# Substitutions in a minibinder against a four helix bundle protein

The surface covered by this binder is mostly helical, a stretch of aliphatic and aromatic side chains interspersed with charged ones. It belongs to a four helix bundle protein from Candidatus Aminicenantes bacterium. All structures and binding effects described here are computed, not measured.

Target sequence: MPRIKTTKKHFEIFKIEAERWIRQLGLTEWEVYYSHCKLRLKAQCKYNLIGRNATISLSTEYIDDSIDYDLESDIKRSAFHEVCELLLGPLESMVVQRYALGADDVREETHRIIRRLENFVSNIYKKEHGKSKKCQLQKK

Starting binder, 84 residues: MSFAERLIEILRRLGGKAIIHITPAISLTEIVIDKIDKLLNPYKYPGISPEVREELEEARDVLEEALEKLKEFREEVEEEEEEQ

The two are predicted to dock like this:
């Protein structure tokens, strides 16, 4: 498969985008490390649920898809998808590893994910229509 | 009020700016649905209990309703921009 090298500048873009999504999805309890290394995939997220730590890695090589390929956009998309692995990691672990957790634990985790999505949209609204208009209403 | 209804109400309050924020919301919802579908695949994970399967299916149903309403809302906003 054709390959494109990713540079240190690409890695910085990847990190900035991942950090942005971590904040927007409320995943700041995770201790996240970043790595720029050769991978079979474009990016990877490895996490440890007990310690709430993760390594989010960007591959040094990307796949060239087309003449109109935009590498920076694909890197940002990769960062977003790897942060979603953190979002979904607890749910996947419960189901895949077959811990003695019941359906109530799965339901609680799916509800937590749904609340994070709702809070993401709510935070966009607060950003766009911020509290600045309230600062002037308190004058009397 | 359902999850889908709460999302749409928040987006309506964004007004004309909603179009640039709807796509990230759709993408997130699609990714969560896709993960749940993978976890429900009986050839990959054949031993999940019926109770766990039901909870995953319920969450997927809630998210699929939200995805449908988000896509409808995006079409509504795009039509309003075309009409000026």
């Amino acid at each position: 498969m054709p390959r494109i090298k990713t540079t240190k500048k690409h890695f910085e873009i990847f990190k900035i985008e991942a950090e942005r999504w971590i904040r927007q999805l409320g995943l700041t309890e995770w201790e996240v490390y970043y790595s720029h290394c050769k991978l079979r995939l474009k990016a990877q997220c490895k996490y440890n649920l007990i310690g709430r730590n993760a390594t989010i890695s960007l591959s040094t090589e990307y796949i060239d898809d087309s003449i109109d390929y935009d590498l920076e956009s694909d890197i940002k998309r990769s960062a977003f998808h790897e942060v979603c692995e953190l979002l979904l990691g607890p749910l996947e672990s419960m189901v895949v590893q077959r811990y003695a957790l019941g359906a109530d634990d799965v339901r609680e985790e799916t509800h937590r994910i749904i609340r994070r999505l709702e809070n993401f949209v709510s935070n966009i609204y607060k950003k766009e229509h911020g509290k600045s208009k309230k600062c002037q209403l308190q004058k009397k | 009020m359902s999850f889908a209804e709460r999302l749409i109400e928040i987006l309506r309050r964004l007004g004309g700016k909603a179009i640039i924020h709807i796509t990230p919301a759709i993408s997130l919802t699609e990714i969560v649905i896709d993960k749940i579908d993978k976890l429900l695949n009986p050839y990959k994970y054949p031993g999940i209990s019926p109770e766990v399967r039901e909870e995953l299916e319920e969450a997927r149903d809630v998210l699929e309703e939200a995805l449908e309403k988000l896509k409808e809302f995006r079409e509504e906003v795009e039509e309003e921009e075309e009409e000026q």

Each mutant is made from, and compared with, the best design so far, called the incumbent.

## 1. Arg6Lys/Leu11Val

In binder helix 1, Arg6 forms a salt bridge with target Glu118, and Leu11 rests on target Val121. In this mutant, interaction with the target is predicted to be strongly disfavoured. Both shorter side chains only graze their partners, suggesting lost reach, though their effects cannot be separated. Neither is kept.

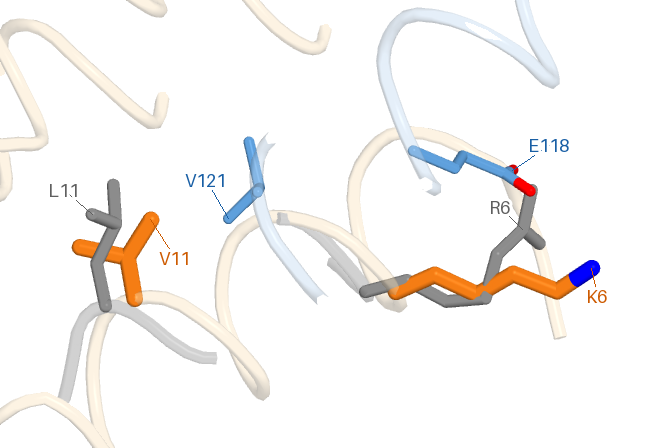
Arg6Lys/Leu11Val beside target Glu118 and Val121, with old side chains gray, new ones orange and target residues blue. These views use one predicted model apiece and draw its polar contacts as dashes; the discussion ignores those that don't recur across predictions.

## 2. Ala25Tyr

Ala25, in binder helix 2, skims target Phe120 and Val121. Following Ala25Tyr, the binder is expected to bind about as tightly as the incumbent. Tyrosine lies against both and against target Leu117, hydrogen bonding to its backbone. However, binder Pro24 and Leu28 lose Phe120, and Leu7 loses target Glu118, perhaps cancelling the gain. Alanine stays.

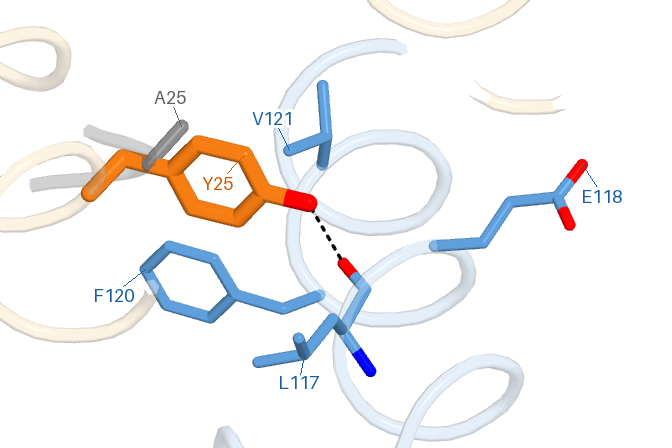
Ala25Tyr with target Leu117, Glu118, Phe120 and Val121.

## 3. Arg6Gln/Leu14Glu

Binder Arg6 pairs with target Glu118, while Leu14, further along helix 1, covers target Ile124, Tyr125 and Glu128. With Arg6Gln/Leu14Glu, the modelled binder appears to bind far less tightly. Gln6 scarcely reaches Glu118, and Glu14 only brushes target His129. A carboxylate plausibly suits this partly nonpolar, partly acidic patch poorly, but either substitution could contribute. Both are dropped.

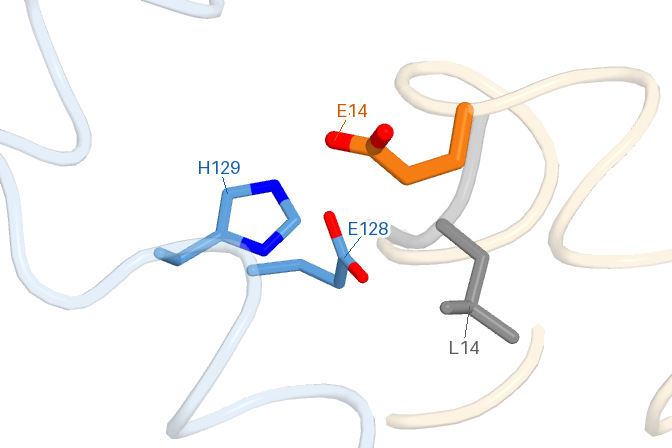
Leu14Glu with target Glu128 and His129, the old binder overlaid on the new pose.

## 4. Val52Pro

Val52, early in binder helix 3, contacts target Val106. With Val52Pro, the predicted affinity rises. Proline meets target Leu101 and Ala103, while binder Glu55 picks up Val106. Proline is often comfortable near the start of a helix, and its ring may fit well where the target's loop joins a helix. This mutant becomes the incumbent.

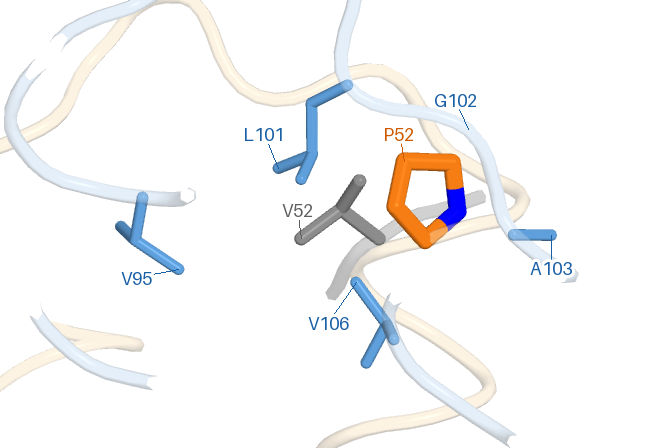
Val52Pro with target Val95, Leu101, Gly102, Ala103 and Val106.

## 5. Ile8Val/Arg13Lys

In binder helix 1, Ile8 has no lasting target contact, and Arg13 leans on target Tyr125. The pair of substitutions improves predicted binding. Val8 remains out of contact and Lys13 still meets Tyr125, so the contacts offer no explanation. Both are carried forward, with neither credited alone.

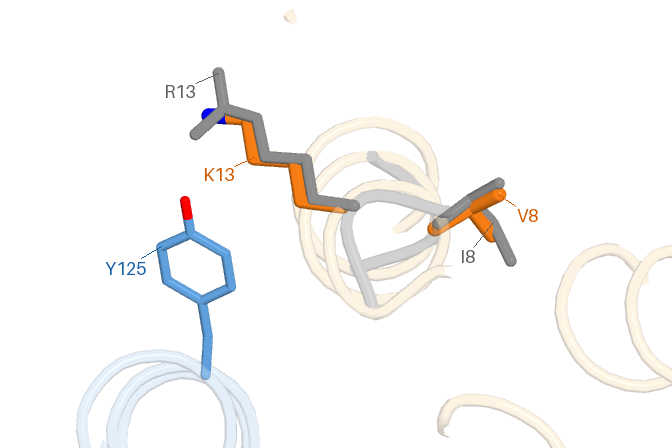
Ile8Val/Arg13Lys with target Tyr125.

## 6. Ile10Pro

Ile10, in binder helix 1, touches target Val121 and Ser122. Introducing Ile10Pro is predicted to raise binding. Proline keeps Val121 and exchanges Ser122 for Tyr125; binder Leu7 gains target Leu117, while Leu14 loses target Ile124. Because proline interrupts helical hydrogen bonding, the helix may settle differently against the target. This mutant becomes the incumbent.

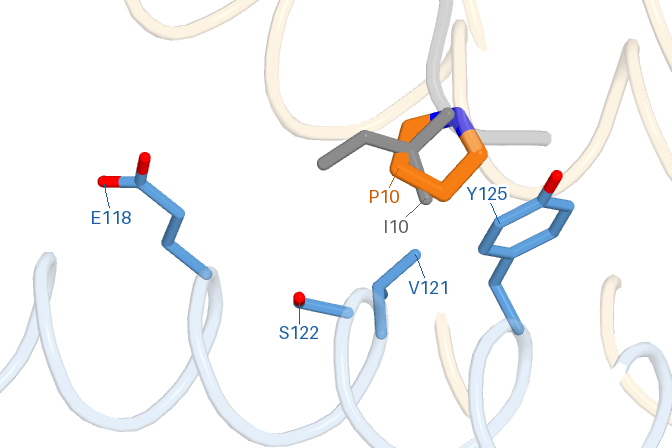
Ile10Pro with target Glu118, Val121, Ser122 and Tyr125.

## 7. Ala25Met

Binder Ala25 has only glancing contact with target Phe120 and Val121. Under Ala25Met, the computed interaction is essentially unaffected. Methionine reaches both, plus target Leu117. As with tyrosine, the space accepts a larger side chain without evident reward, and alanine stays.

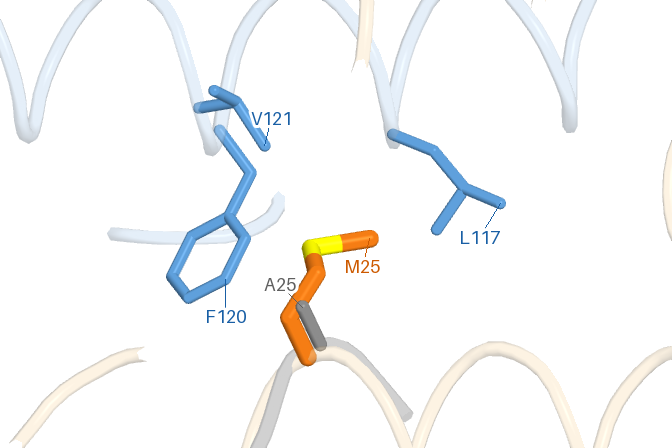
Ala25Met with target Leu117, Phe120 and Val121.

## 8. Leu11Tyr

Binder Leu11 sits against target Val121. Following Leu11Tyr, the binder is predicted to bind far less tightly. Tyrosine still touches Val121, but binder Phe3 loses target Glu118. The rigid ring may be too bulky to let helix 1 seat properly. Leucine is retained.

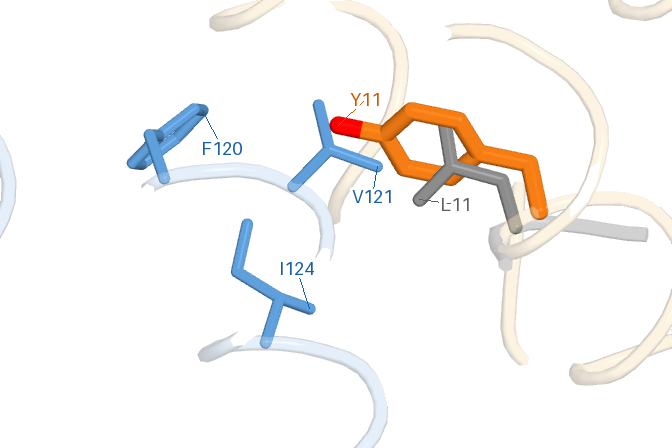
Leu11Tyr with target Phe120, Val121 and Ile124.

## 9. Lys38Trp

Lys38, in binder helix 2, makes no persistent contact with the target. With Lys38Trp, the modelled binder appears to bind about as tightly. Tryptophan finds no steady partner either, so its large surface probably goes unused. Lysine stays.

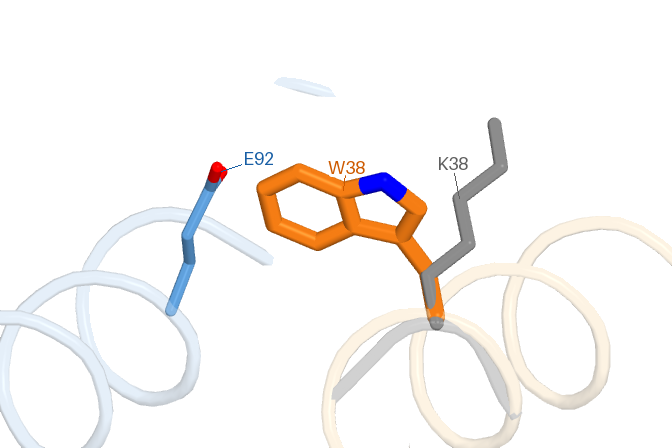
Lys38Trp with target Glu92.

## 10. Leu28Pro

Leu28, in binder helix 2, nestles among target Leu25, Phe80, Leu117 and Phe120. With Leu28Pro, the predicted affinity stays roughly where it was. Proline loses Leu25 but keeps the others, and small gains and losses appear elsewhere. Its nonpolar ring may preserve enough of the packing. The incumbent stands.

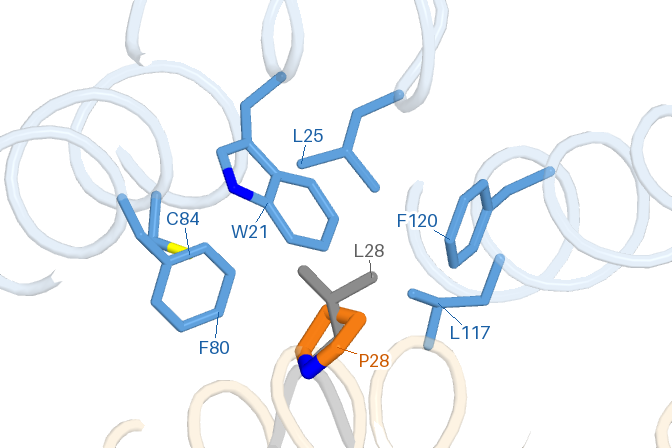
Leu28Pro with target Trp21, Leu25, Phe80, Cys84, Leu117 and Phe120.

## 11. Ile31Val

Ile31, in binder helix 2, contacts target Phe80 and Cys84. Ile31Val does not appreciably move predicted binding. Valine keeps both partners, and binder Val32 gains target Leu117, so isoleucine's extra carbon seems dispensable. The substitution is not adopted.

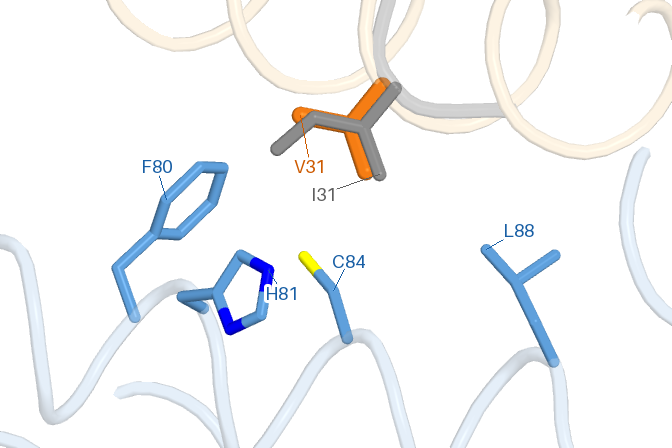
Ile31Val with target Phe80, His81, Cys84 and Leu88.

## 12. Leu14Val/Glu55Lys

Binder Leu14 now touches target Tyr125 and Glu128. Glu55, in binder helix 3, lies along target Ala103, Val106 and Arg107, forming a salt bridge with the arginine. Introducing Leu14Val/Glu55Lys is expected to lower binding. Both positions keep their neighbours, and binder Lys17 gains a salt bridge to Glu128, but Lys55 puts a positive charge beside Arg107. Repulsion is a likely cause, although Val14 may contribute. Both are dropped.

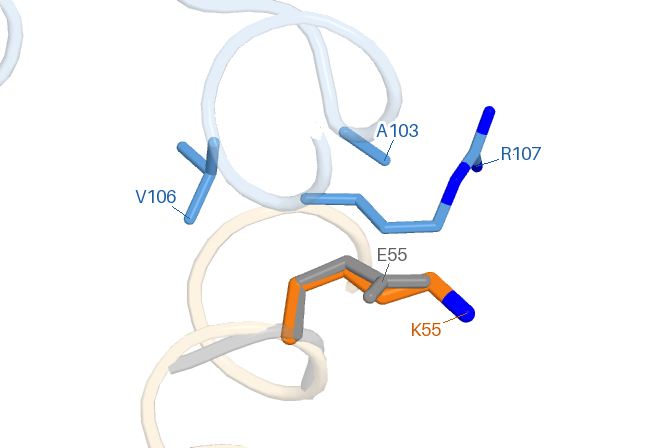
Glu55Lys with target Ala103, Val106 and Arg107.

## 13. Arg6Asn

Binder Arg6 again starts in its salt bridge with target Glu118. Under Arg6Asn, the predicted interaction is about the same. Asparagine stays against Glu118 and hydrogen bonds to it, so the charge appears unnecessary, at least in this incumbent. The losses in mutants 1 and 3 may therefore reflect weaker contact with Glu118 or the accompanying substitutions. Arginine stays.

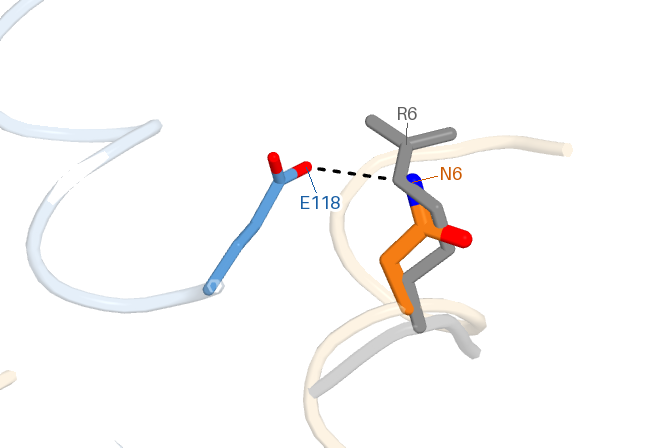
Arg6Asn with target Glu118.

## 14. Ala25Met/Val62Glu

Binder Ala25 lightly contacts target Phe120 and Val121, and Val62, in helix 3, brushes target Ile114. Following Ala25Met/Val62Glu, the binder is expected to match the incumbent. Met25 again fills in against target Leu117, Phe120 and Val121, while Glu62 remains peripheral. Since Ala25Met alone is neutral, position 62 seems to tolerate the charge. Neither is kept.

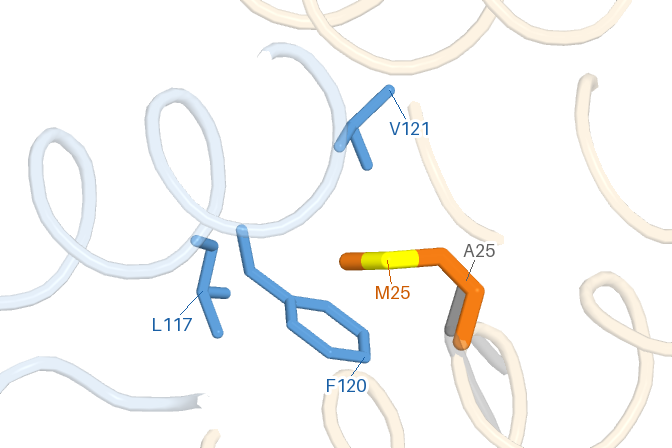
Ala25Met with target Leu117, Phe120 and Val121.

## 15. Leu28Ile/Leu39Met

In binder helix 2, Leu28 meets target Leu25, Phe80, Leu117 and Phe120, and Leu39 meets target Leu91, Glu92 and Val95. With Leu28Ile/Leu39Met, the modelled binder appears to bind less tightly. Met39 keeps its partners, and Ile28 loses only Leu25. Proline loses that same contact without penalty, so the contacts do not explain the decline. Both leucines stay.

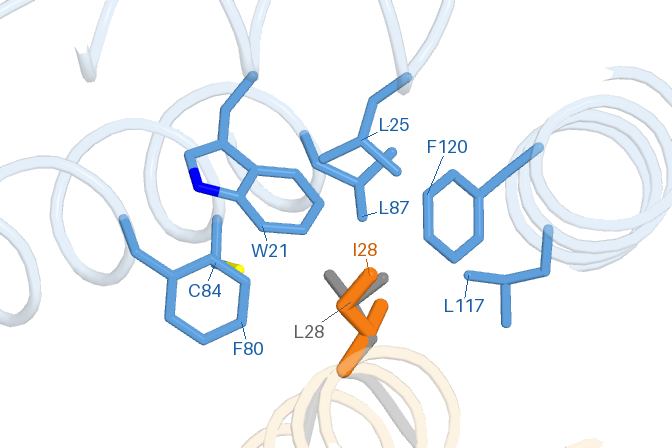
Leu28Ile with target Trp21, Leu25, Phe80, Cys84, Leu87, Leu117 and Phe120.

## 16. Ile31Leu/Ile48Leu

Binder Ile31 touches target Phe80 and Cys84, while Ile48, in the loop before helix 3, touches target Val95. With Ile31Leu/Ile48Leu, the computed affinity hardly changes. Leu31 adds target His81, Leu48 only grazes target Val95 and Leu101, and binder Pro52 gains target Val106. These shifts may balance or simply matter little. The incumbent stands.

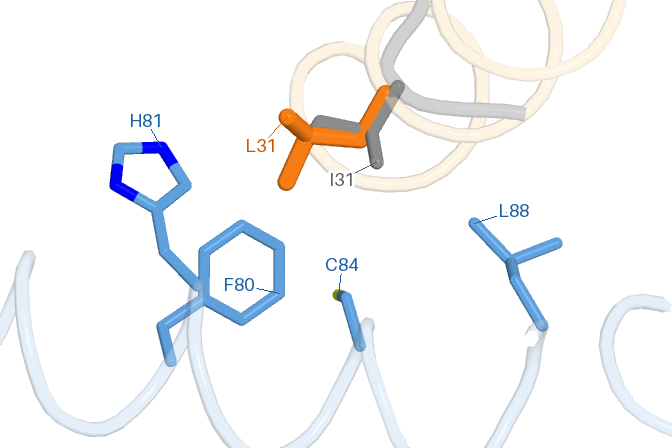
Ile31Leu with target Phe80, His81, Cys84 and Leu88.

## 17. Leu56His

Leu56, in binder helix 3, lies against target Leu91 and Val106. Leu56His severely impairs predicted binding. The mutant has no reliable pose, so its contacts cannot be described. A polar ring is plausibly a poor match for this aliphatic patch. Leucine is retained.

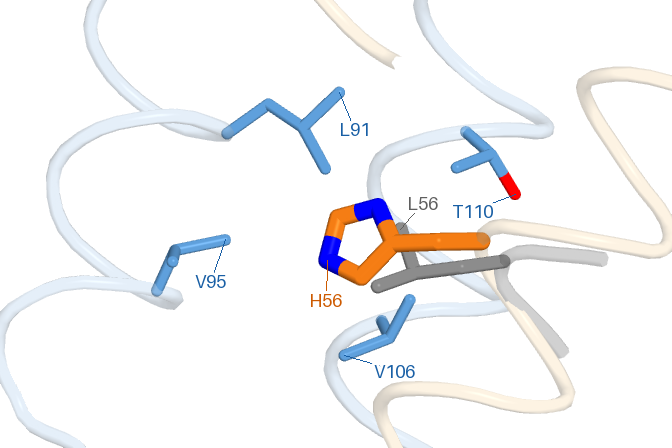
Leu56His with target Leu91, Val95, Val106 and Thr110.

## The resulting design

The best design is mutant 6, which carries Ile8Val/Ile10Pro/Arg13Lys/Val52Pro. It is predicted to bind far better than the starting binder, with a confidently modelled interface.

Final sequence: MSFAERLVEPLRKLGGKAIIHITPAISLTEIVIDKIDKLLNPYKYPGISPEPREELEEARDVLEEALEKLKEFREEVEEEEEEQ

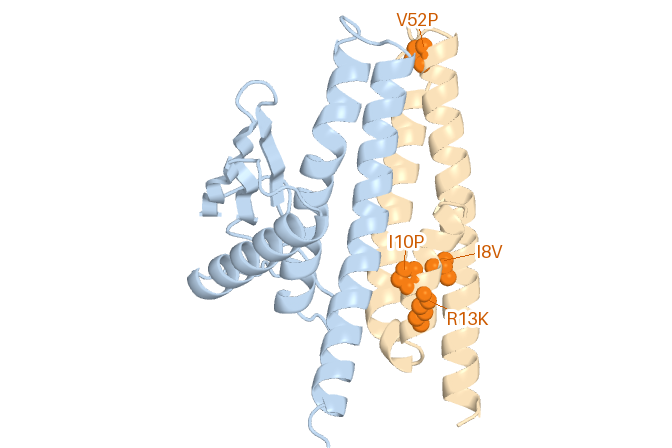
The final complex, with the target pale blue, the binder pale orange and side chains that differ from the start as orange spheres.

## What this target wants

The predictions favour nonpolar side chains of well-matched size along all three binder helices. The clearest cases are Leu11 against target Val121 and Leu56 against target Leu91 and Val106, where tyrosine and histidine, respectively, are costly. Proline is favoured at binder position 10, beside target Val121 and Tyr125, and at 52, beside target Leu101 and Ala103.

Binder positions 28 and 31 cover the patch around target Phe80 and allow some nonpolar alternatives. Binder Phe3, Leu7, Val32 and Tyr45 extend the packing, and Lys35 pairs with target Glu85 and Glu92, though none of these is varied.

At the polar sites, the models support arginine or asparagine at binder position 6, facing target Glu118, and glutamate at 55, facing target Arg107. Lysine at 55 and replacements for Leu14 or Leu39 are best avoided, although that evidence comes only from paired substitutions. Extra bulk at binder position 25 or 38 brings no predicted benefit, even where it adds contacts.